# Designing a minibinder for ribonuclease BN

The target is ribonuclease BN, a tRNA processing enzyme from Lachnospiraceae.

Target sequence: MLTFLGTGGAFNTERGNTSAYFELGTELFIIDVGEDVFPKLVKRNVFEGKTRVNIFITHLHSDHAGSLGTLIAYLYIKVFNLDRSKVCIYFPSEAITELLTLQGIKQDMYTLFINRWDELYIDGYEKQPEYNFEPTSHTGDLDYNKQVNCFSIEFSLKNEFGFYYSGDTCEFNQKLLNTYAFDHIYHEVTSNTSATVHFQYDKLIELTKDMPEDQKKKITLMHLDQDFDIEKAKADGFSIAGE

Starting binder: MKELRVVPFKTLEDALKAFKQLEEDAKNGGDYAPPVIIGGQLPRYLKDADPDDIDEDAEYYVVARRRKKR

Every structure and binding effect here is computed, not measured.

## 1. V36P/I38A/R65K

The starting binder is the first template, the design to beat. On its second strand, Val36 touches the target's Phe113 and Asn115, and Ile38 also meets Phe113. Arg65, on the third strand, hydrogen-bonds to the target's Glu119 backbone. True or false: V36P/I38A/R65K strengthens predicted binding.

False; predicted binding gets far weaker, with no reliable pose. Proline may distort the strand while alanine covers less of Phe113.

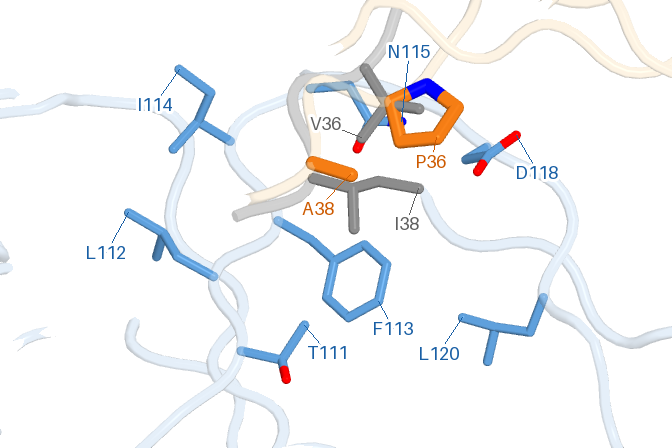
V36P/I38A near the target's Phe113 and Asn115, with old side chains gray, new ones orange and target residues blue. Dashes in these pictures mark polar contacts in a single prediction; the description keeps to bonds found in a majority of the models.

## 2. E23L/Q41Y/Y45M

The binder's helical Glu23 has no steady partner. In a loop, Gln41 grazes the target's Thr111 and Tyr45 rests against its Tyr121. Would you expect E23L/Q41Y/Y45M to help the binder engage?

No, it should hinder engagement greatly. The placement becomes uncertain, perhaps partly because methionine cannot reproduce an aromatic contact.

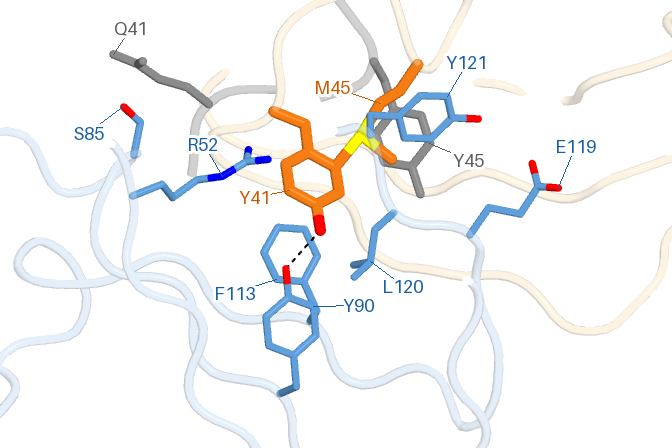
Y45M and Q41Y near the target's Phe113 and Tyr121.

## 3. I37M/K47Y/R65I

The binder's Ile37 meets the target's Ile114 through both a backbone hydrogen bond and packing. Loop residue Lys47 is free, and Arg65 bonds to the target's Glu119. Is I37M/K47Y/R65I predicted to be the better binder?

No, it is predicted to be much worse, with no dependable docking. Isoleucine cannot make Arg65's side-chain hydrogen bond, and flexible methionine may fit Ile114 less snugly.

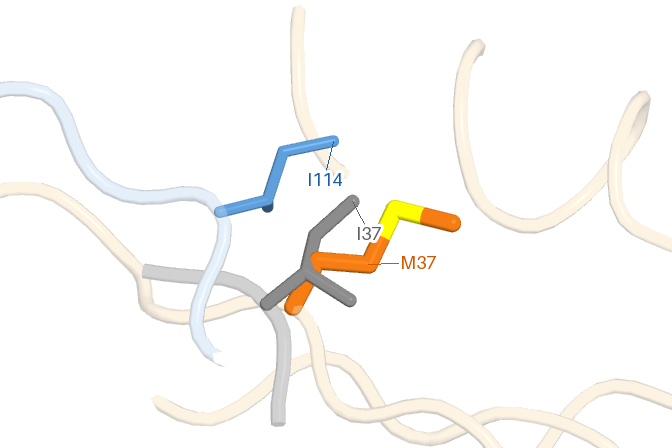
I37M beside the target's Ile114.

## 4. F19W/E23T/R65Q

On the binder's first helix, Phe19 brushes the target's Ile114 and Glu23 is unpartnered. Arg65 reaches the target's Glu119 backbone. Does F19W/E23T/R65Q sacrifice predicted binding strength?

Yes, a great deal, and the pose is unresolved. Tryptophan may be too bulky, or glutamine too short. All three variants replacing Arg65 so far fare badly, but none changes it alone.

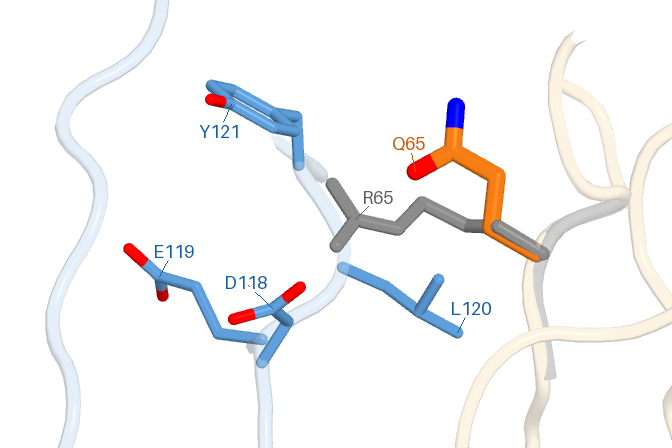
R65Q, overlaid on the earlier pose, near the target's Glu119.

## 5. I38D/V63E/A64G

The binder's Ile38 lies against the target's Phe113, while third-strand Val63 and Ala64 make no lasting contact. Would I38D/V63E/A64G be expected to bind less well than the template?

Yes, far weaker binding is predicted, with no trustworthy arrangement. A charge beside Phe113 is probably costly, and glycine could loosen the binder's sheet.

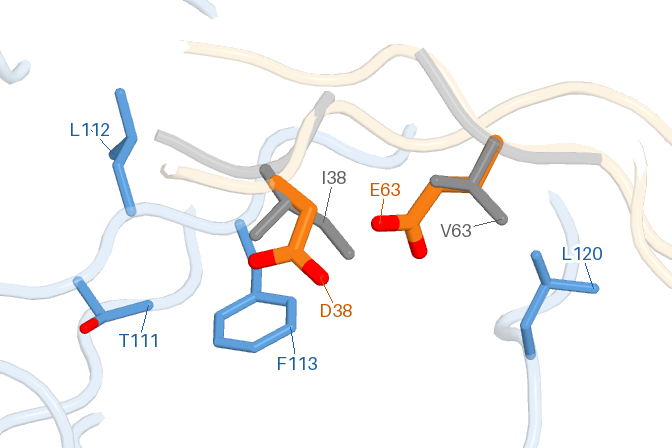
I38D and V63E, overlaid on the earlier pose, with the target's Leu112 and Phe113.

## 6. Y45S/E59W

The binder's Tyr45 leans on the target's Tyr121, and third-strand Glu59 just reaches its Arg84. True or false: Y45S/E59W strengthens modelled binding.

False; modelled binding weakens sharply, and no clear pose emerges. Serine gives up the ring's packing surface and tryptophan removes a negative charge near Arg84; either could matter.

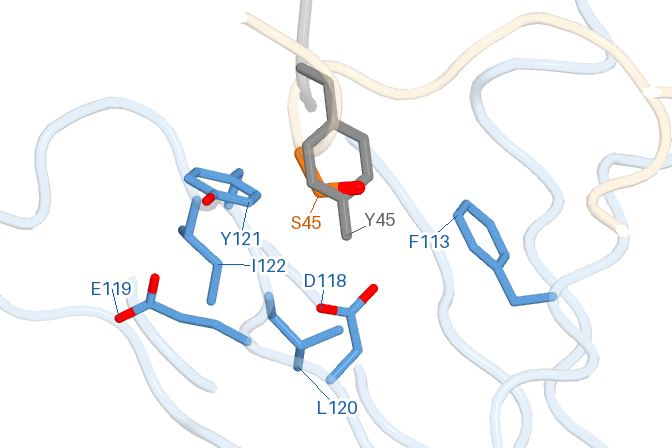
Y45S near the target's Phe113 and Tyr121.

## 7. I37S/R44K

The binder's Ile37 pairs with the target's Ile114. Loop residue Arg44 forms a salt bridge with the target's Glu27 and hydrogen bonds with Asn54 and Tyr90, but sits near the like-charged Arg52. Would you expect I37S/R44K to help engagement?

No, it should hinder it severely; the binder has no assured position. Serine probably offers Ile114 too little nonpolar surface, while lysine keeps the charge near Arg52 with fewer hydrogen-bond donors.

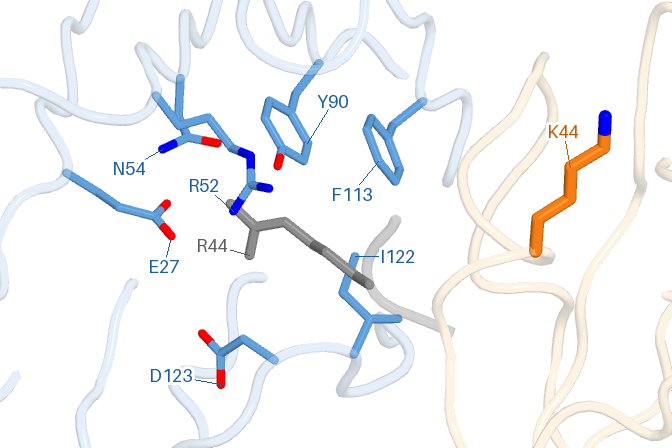
R44K, overlaid on the earlier pose, among the target's Glu27, Arg52, Asn54 and Tyr90.

## 8. I38L/Y45F

The binder's Ile38 and Tyr45 contact the target's Phe113 and Tyr121, respectively. Is I38L/Y45F predicted to be the better binder?

No, it is predicted to be far worse, without a credible pose. The contacts do not explain so large a loss from such conservative substitutions. Isoleucine's branching or tyrosine's hydroxyl may count.

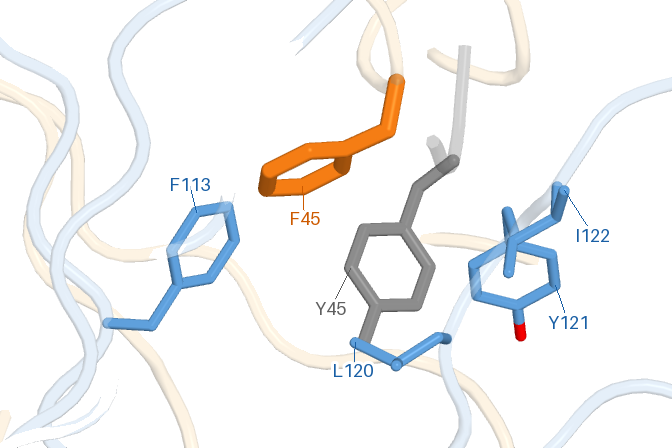
Y45F near the target's Phe113 and Tyr121.

## 9. E23K/K27I

Glu23 and Lys27, both on the binder's first helix, lack steady target contacts. Does E23K/K27I sacrifice computed binding strength?

Yes, heavily, and the docking becomes doubtful. No lost contact accounts for this; altered helix stability or surface charge is only a guess.

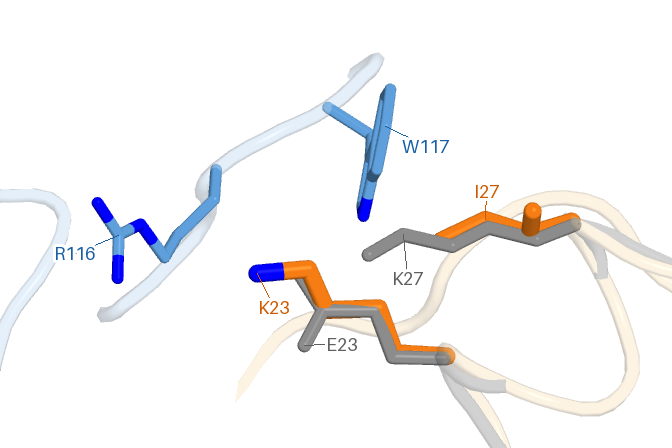
E23K/K27I, overlaid on the earlier pose, near the target's Arg116 and Trp117.

## 10. V36M/R44S

The binder's Val36 touches the target's Phe113 and Asn115. Arg44 bonds to the target's Glu27, Asn54 and Tyr90, close to its Arg52. Would V36M/R44S be expected to bind less well than the template?

No, better binding is predicted, and this becomes the template. Met36 packs against Asn115 and Asp118, while Ser44 has no steady partner, so Arg44's bonds are dispensable here. Methionine's reach or relief of repulsion from Arg52 could explain the gain.

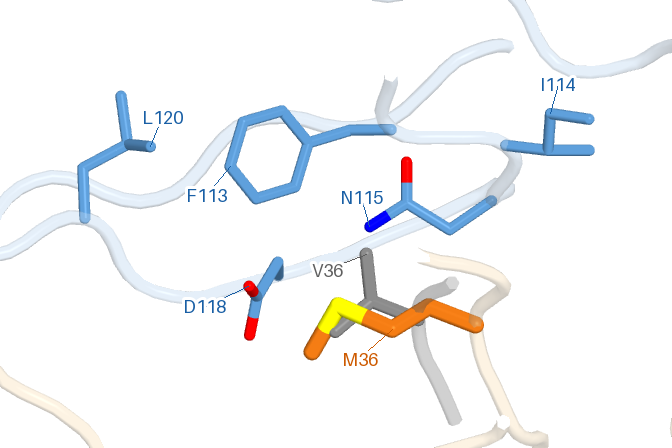
V36M near the target's Phe113, Asn115 and Asp118.

## 11. M36V/I37K/I38L

Along the binder's second strand, Met36 meets the target's Asn115 and Asp118, Ile37 its Ile114, and Ile38 its Phe113. True or false: M36V/I37K/I38L strengthens predicted binding.

False; predicted binding falls steeply, leaving the pose in doubt. Lysine beside nonpolar Ile114 is a plausible cause, but this step also undoes Met36 and repeats I38L from step 8.

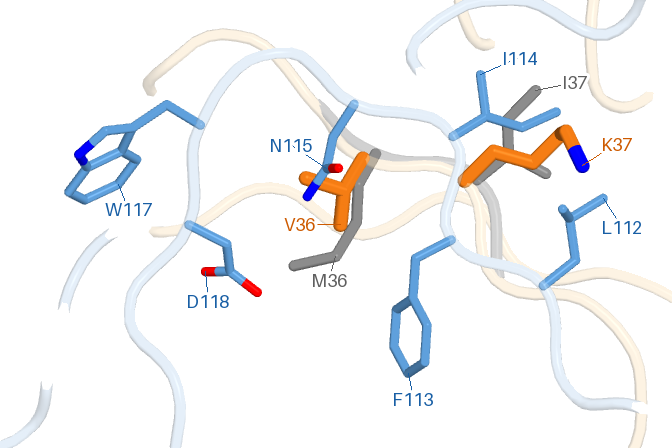
M36V/I37K, overlaid on the earlier pose, beside the target's Ile114, Asn115 and Asp118.

## 12. L12F/I37L

Leu12, on the binder's first helix, touches the target's Thr97, and Ile37 pairs with its Ile114. Would you expect L12F/I37L to help engagement?

Yes, it should help, and both substitutions join the template. Phe12 contacts Thr97 and Gln107, while Leu37 keeps the backbone bond and packing with Ile114. Elsewhere, the binder's Phe19 settles against Ile114, Lys20 forms a salt bridge with the target's Glu94, and Tyr45 hydrogen-bonds to its Asp118. The larger ring may seat the helix better, though Leu37 could share the credit.

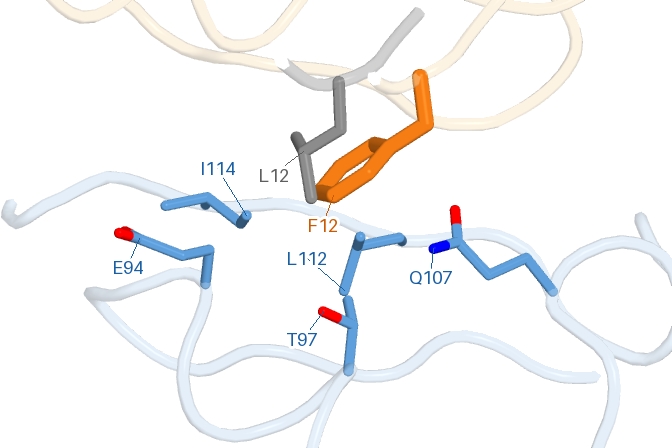
L12F near the target's Thr97, Gln107 and Ile114.

## 13. K20N/P43V

The binder's helical Lys20 pairs with the target's Glu94, and loop residue Pro43 rests on its Phe113. Is K20N/P43V predicted to be the better binder?

No, it is predicted to be much worse, with no firm placement. Neutral asparagine cannot form the salt bridge, and losing proline may loosen the loop.

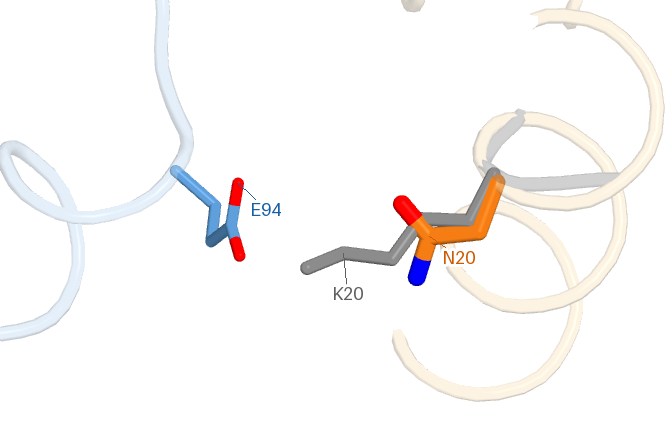
K20N, overlaid on the earlier pose, near the target's Glu94.

## 14. L16F/I38F/Y45Q

The binder's helical Leu16 touches the target's Glu94, and Ile38 its Phe113. Tyr45 hydrogen-bonds to the target's Asp118 and packs against both it and Tyr121. Does L16F/I38F/Y45Q sacrifice predicted strength?

Yes, by a wide margin, and no convincing complex forms. Two added rings may crowd the interface while glutamine removes an established one.

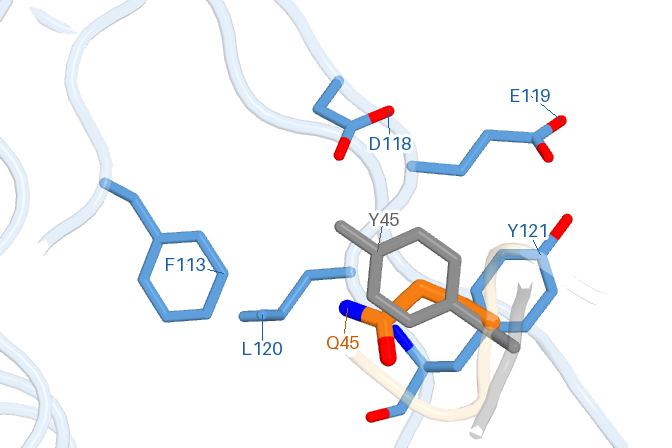
Y45Q, overlaid on the earlier pose, near the target's Asp118 and Tyr121.

## 15. D31E/L42D/P51E

The binder's Asp31, Leu42 and Pro51 lie in loops without steady target contacts. Would D31E/L42D/P51E be expected to bind less well than the template?

No, better binding is predicted, so all three carry forward. None of the new residues holds the target steadily. The binder's Tyr45 gains packing with the target's Phe113 as Pro43 loses it, and Gly39 loses a backbone hydrogen bond to the target's Arg84. These shifts do not clearly explain the gain; loop shape or added negative charge may contribute.

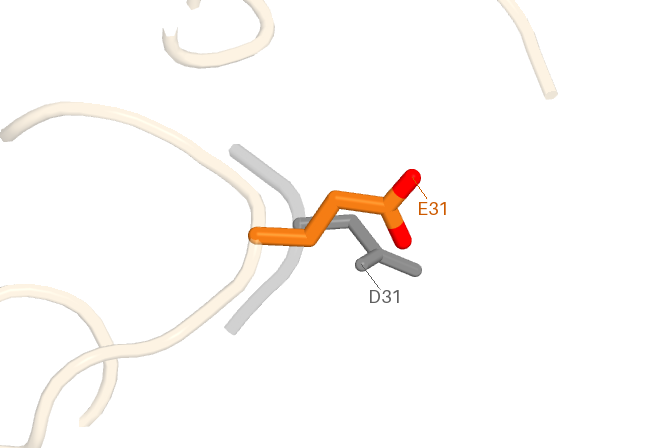
D31E, with no target residue close enough to draw.

## 16. F12Q/Q41E

The binder's Phe12 now lies against the target's Thr97, Gln107 and Ile114, while Gln41 skims its Arg52, Thr111 and Phe113. True or false: F12Q/Q41E strengthens modelled binding.

False; modelled binding drops greatly, and the pose is unreliable. Polar glutamine probably fills the ring's place poorly, and any attraction between Glu41 and Arg52 does not rescue the variant.

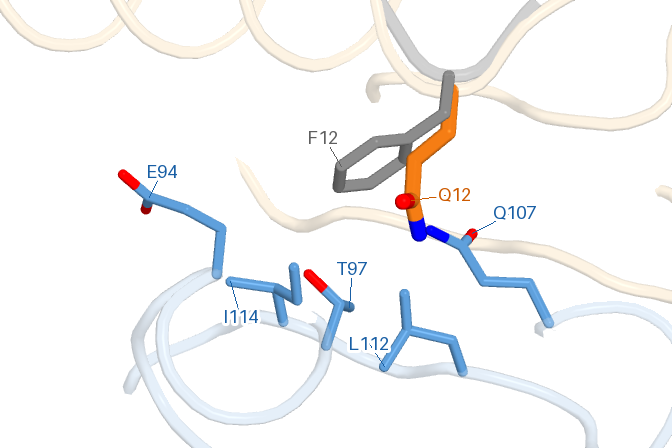
F12Q, overlaid on the earlier pose, near the target's Thr97, Gln107 and Ile114.

## 17. K20F/K27D

The binder's Lys20 makes the salt bridge to the target's Glu94; Lys27 is unpartnered. Would you expect K20F/K27D to help engagement?

No, it should hinder it considerably, with no settled docking. As in step 13, losing the salt bridge is a likely cause, although neither step replaces Lys20 alone.

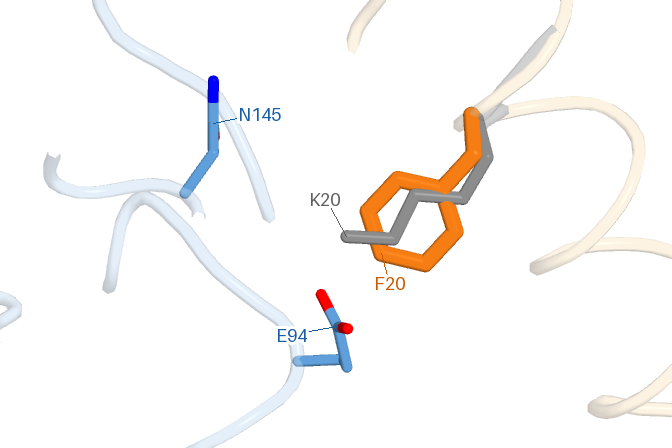
K20F, overlaid on the earlier pose, near the target's Glu94 and Asn145.

## 18. F12Y/P35E

The binder's Phe12 contacts the target's Thr97, Gln107 and Ile114, and loop residue Pro35 grazes its Ile114 and Asn115. Is F12Y/P35E predicted to be the better binder?

No, it is predicted to be far worse, and its placement is uncertain. Tyrosine's hydroxyl may be hard to bury, or replacing proline may disturb the approach to the strand.

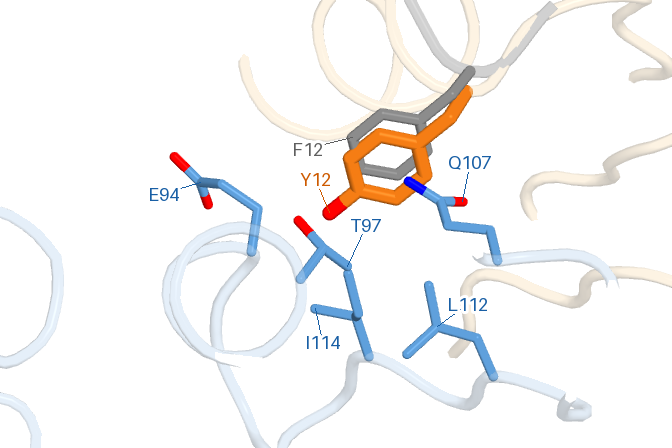
F12Y, overlaid on the earlier pose, near the target's Thr97, Gln107 and Ile114.

## What the target wants

The best design comes from step 15 and carries L12F/D31E/V36M/I37L/L42D/R44S/P51E. It is predicted to bind far better than the starting binder, with a confidently modelled interface.

Final binder: MKELRVVPFKTFEDALKAFKQLEEDAKNGGEYAPPMLIGGQDPSYLKDADEDDIDEDAEYYVVARRRKKR

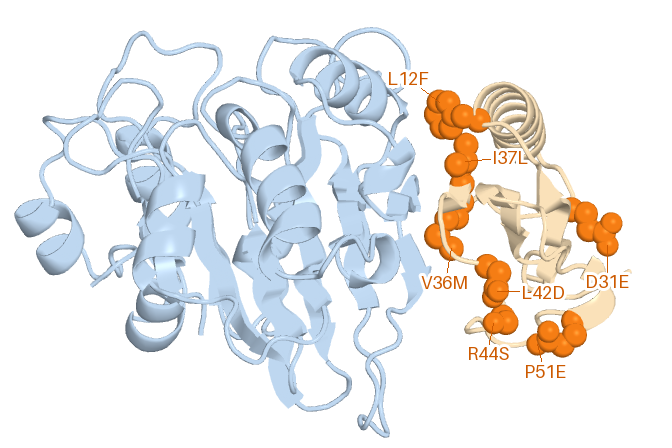
The final complex, with the target pale blue, the binder pale orange and side chains that differ from the start as orange spheres.

The predictions favor a binder strand paired with the target's, with backbone hydrogen bonds from Leu37 to Ile114 and from Gly39 to Leu112. Nonpolar side chains line it: Met36 against the target's Asn115 and Asp118, and Ile38 against Phe113, which the binder's Tyr45 also covers.

On the helix, they favor nonpolar packing by Phe12 against the target's Thr97, Gln107 and Ile114, by Leu16 against Glu94 and by Phe19 against Ile114. Polar links complete the interface: the binder's Lys20 and Glu59 form salt bridges with Glu94 and Arg84, and its Tyr60 hydrogen-bonds to Gln107. A small residue at binder position 44 and acidic loop residues at 31, 42 and 51 are well accommodated.

The predictions disfavor variants with polar residues at binder positions 12 or 37, proline at 36, no positive charge at 20, or any tested replacement of Ile38, Tyr45 or Arg65. Because every step combines substitutions, these preferences remain inferences about the individual positions.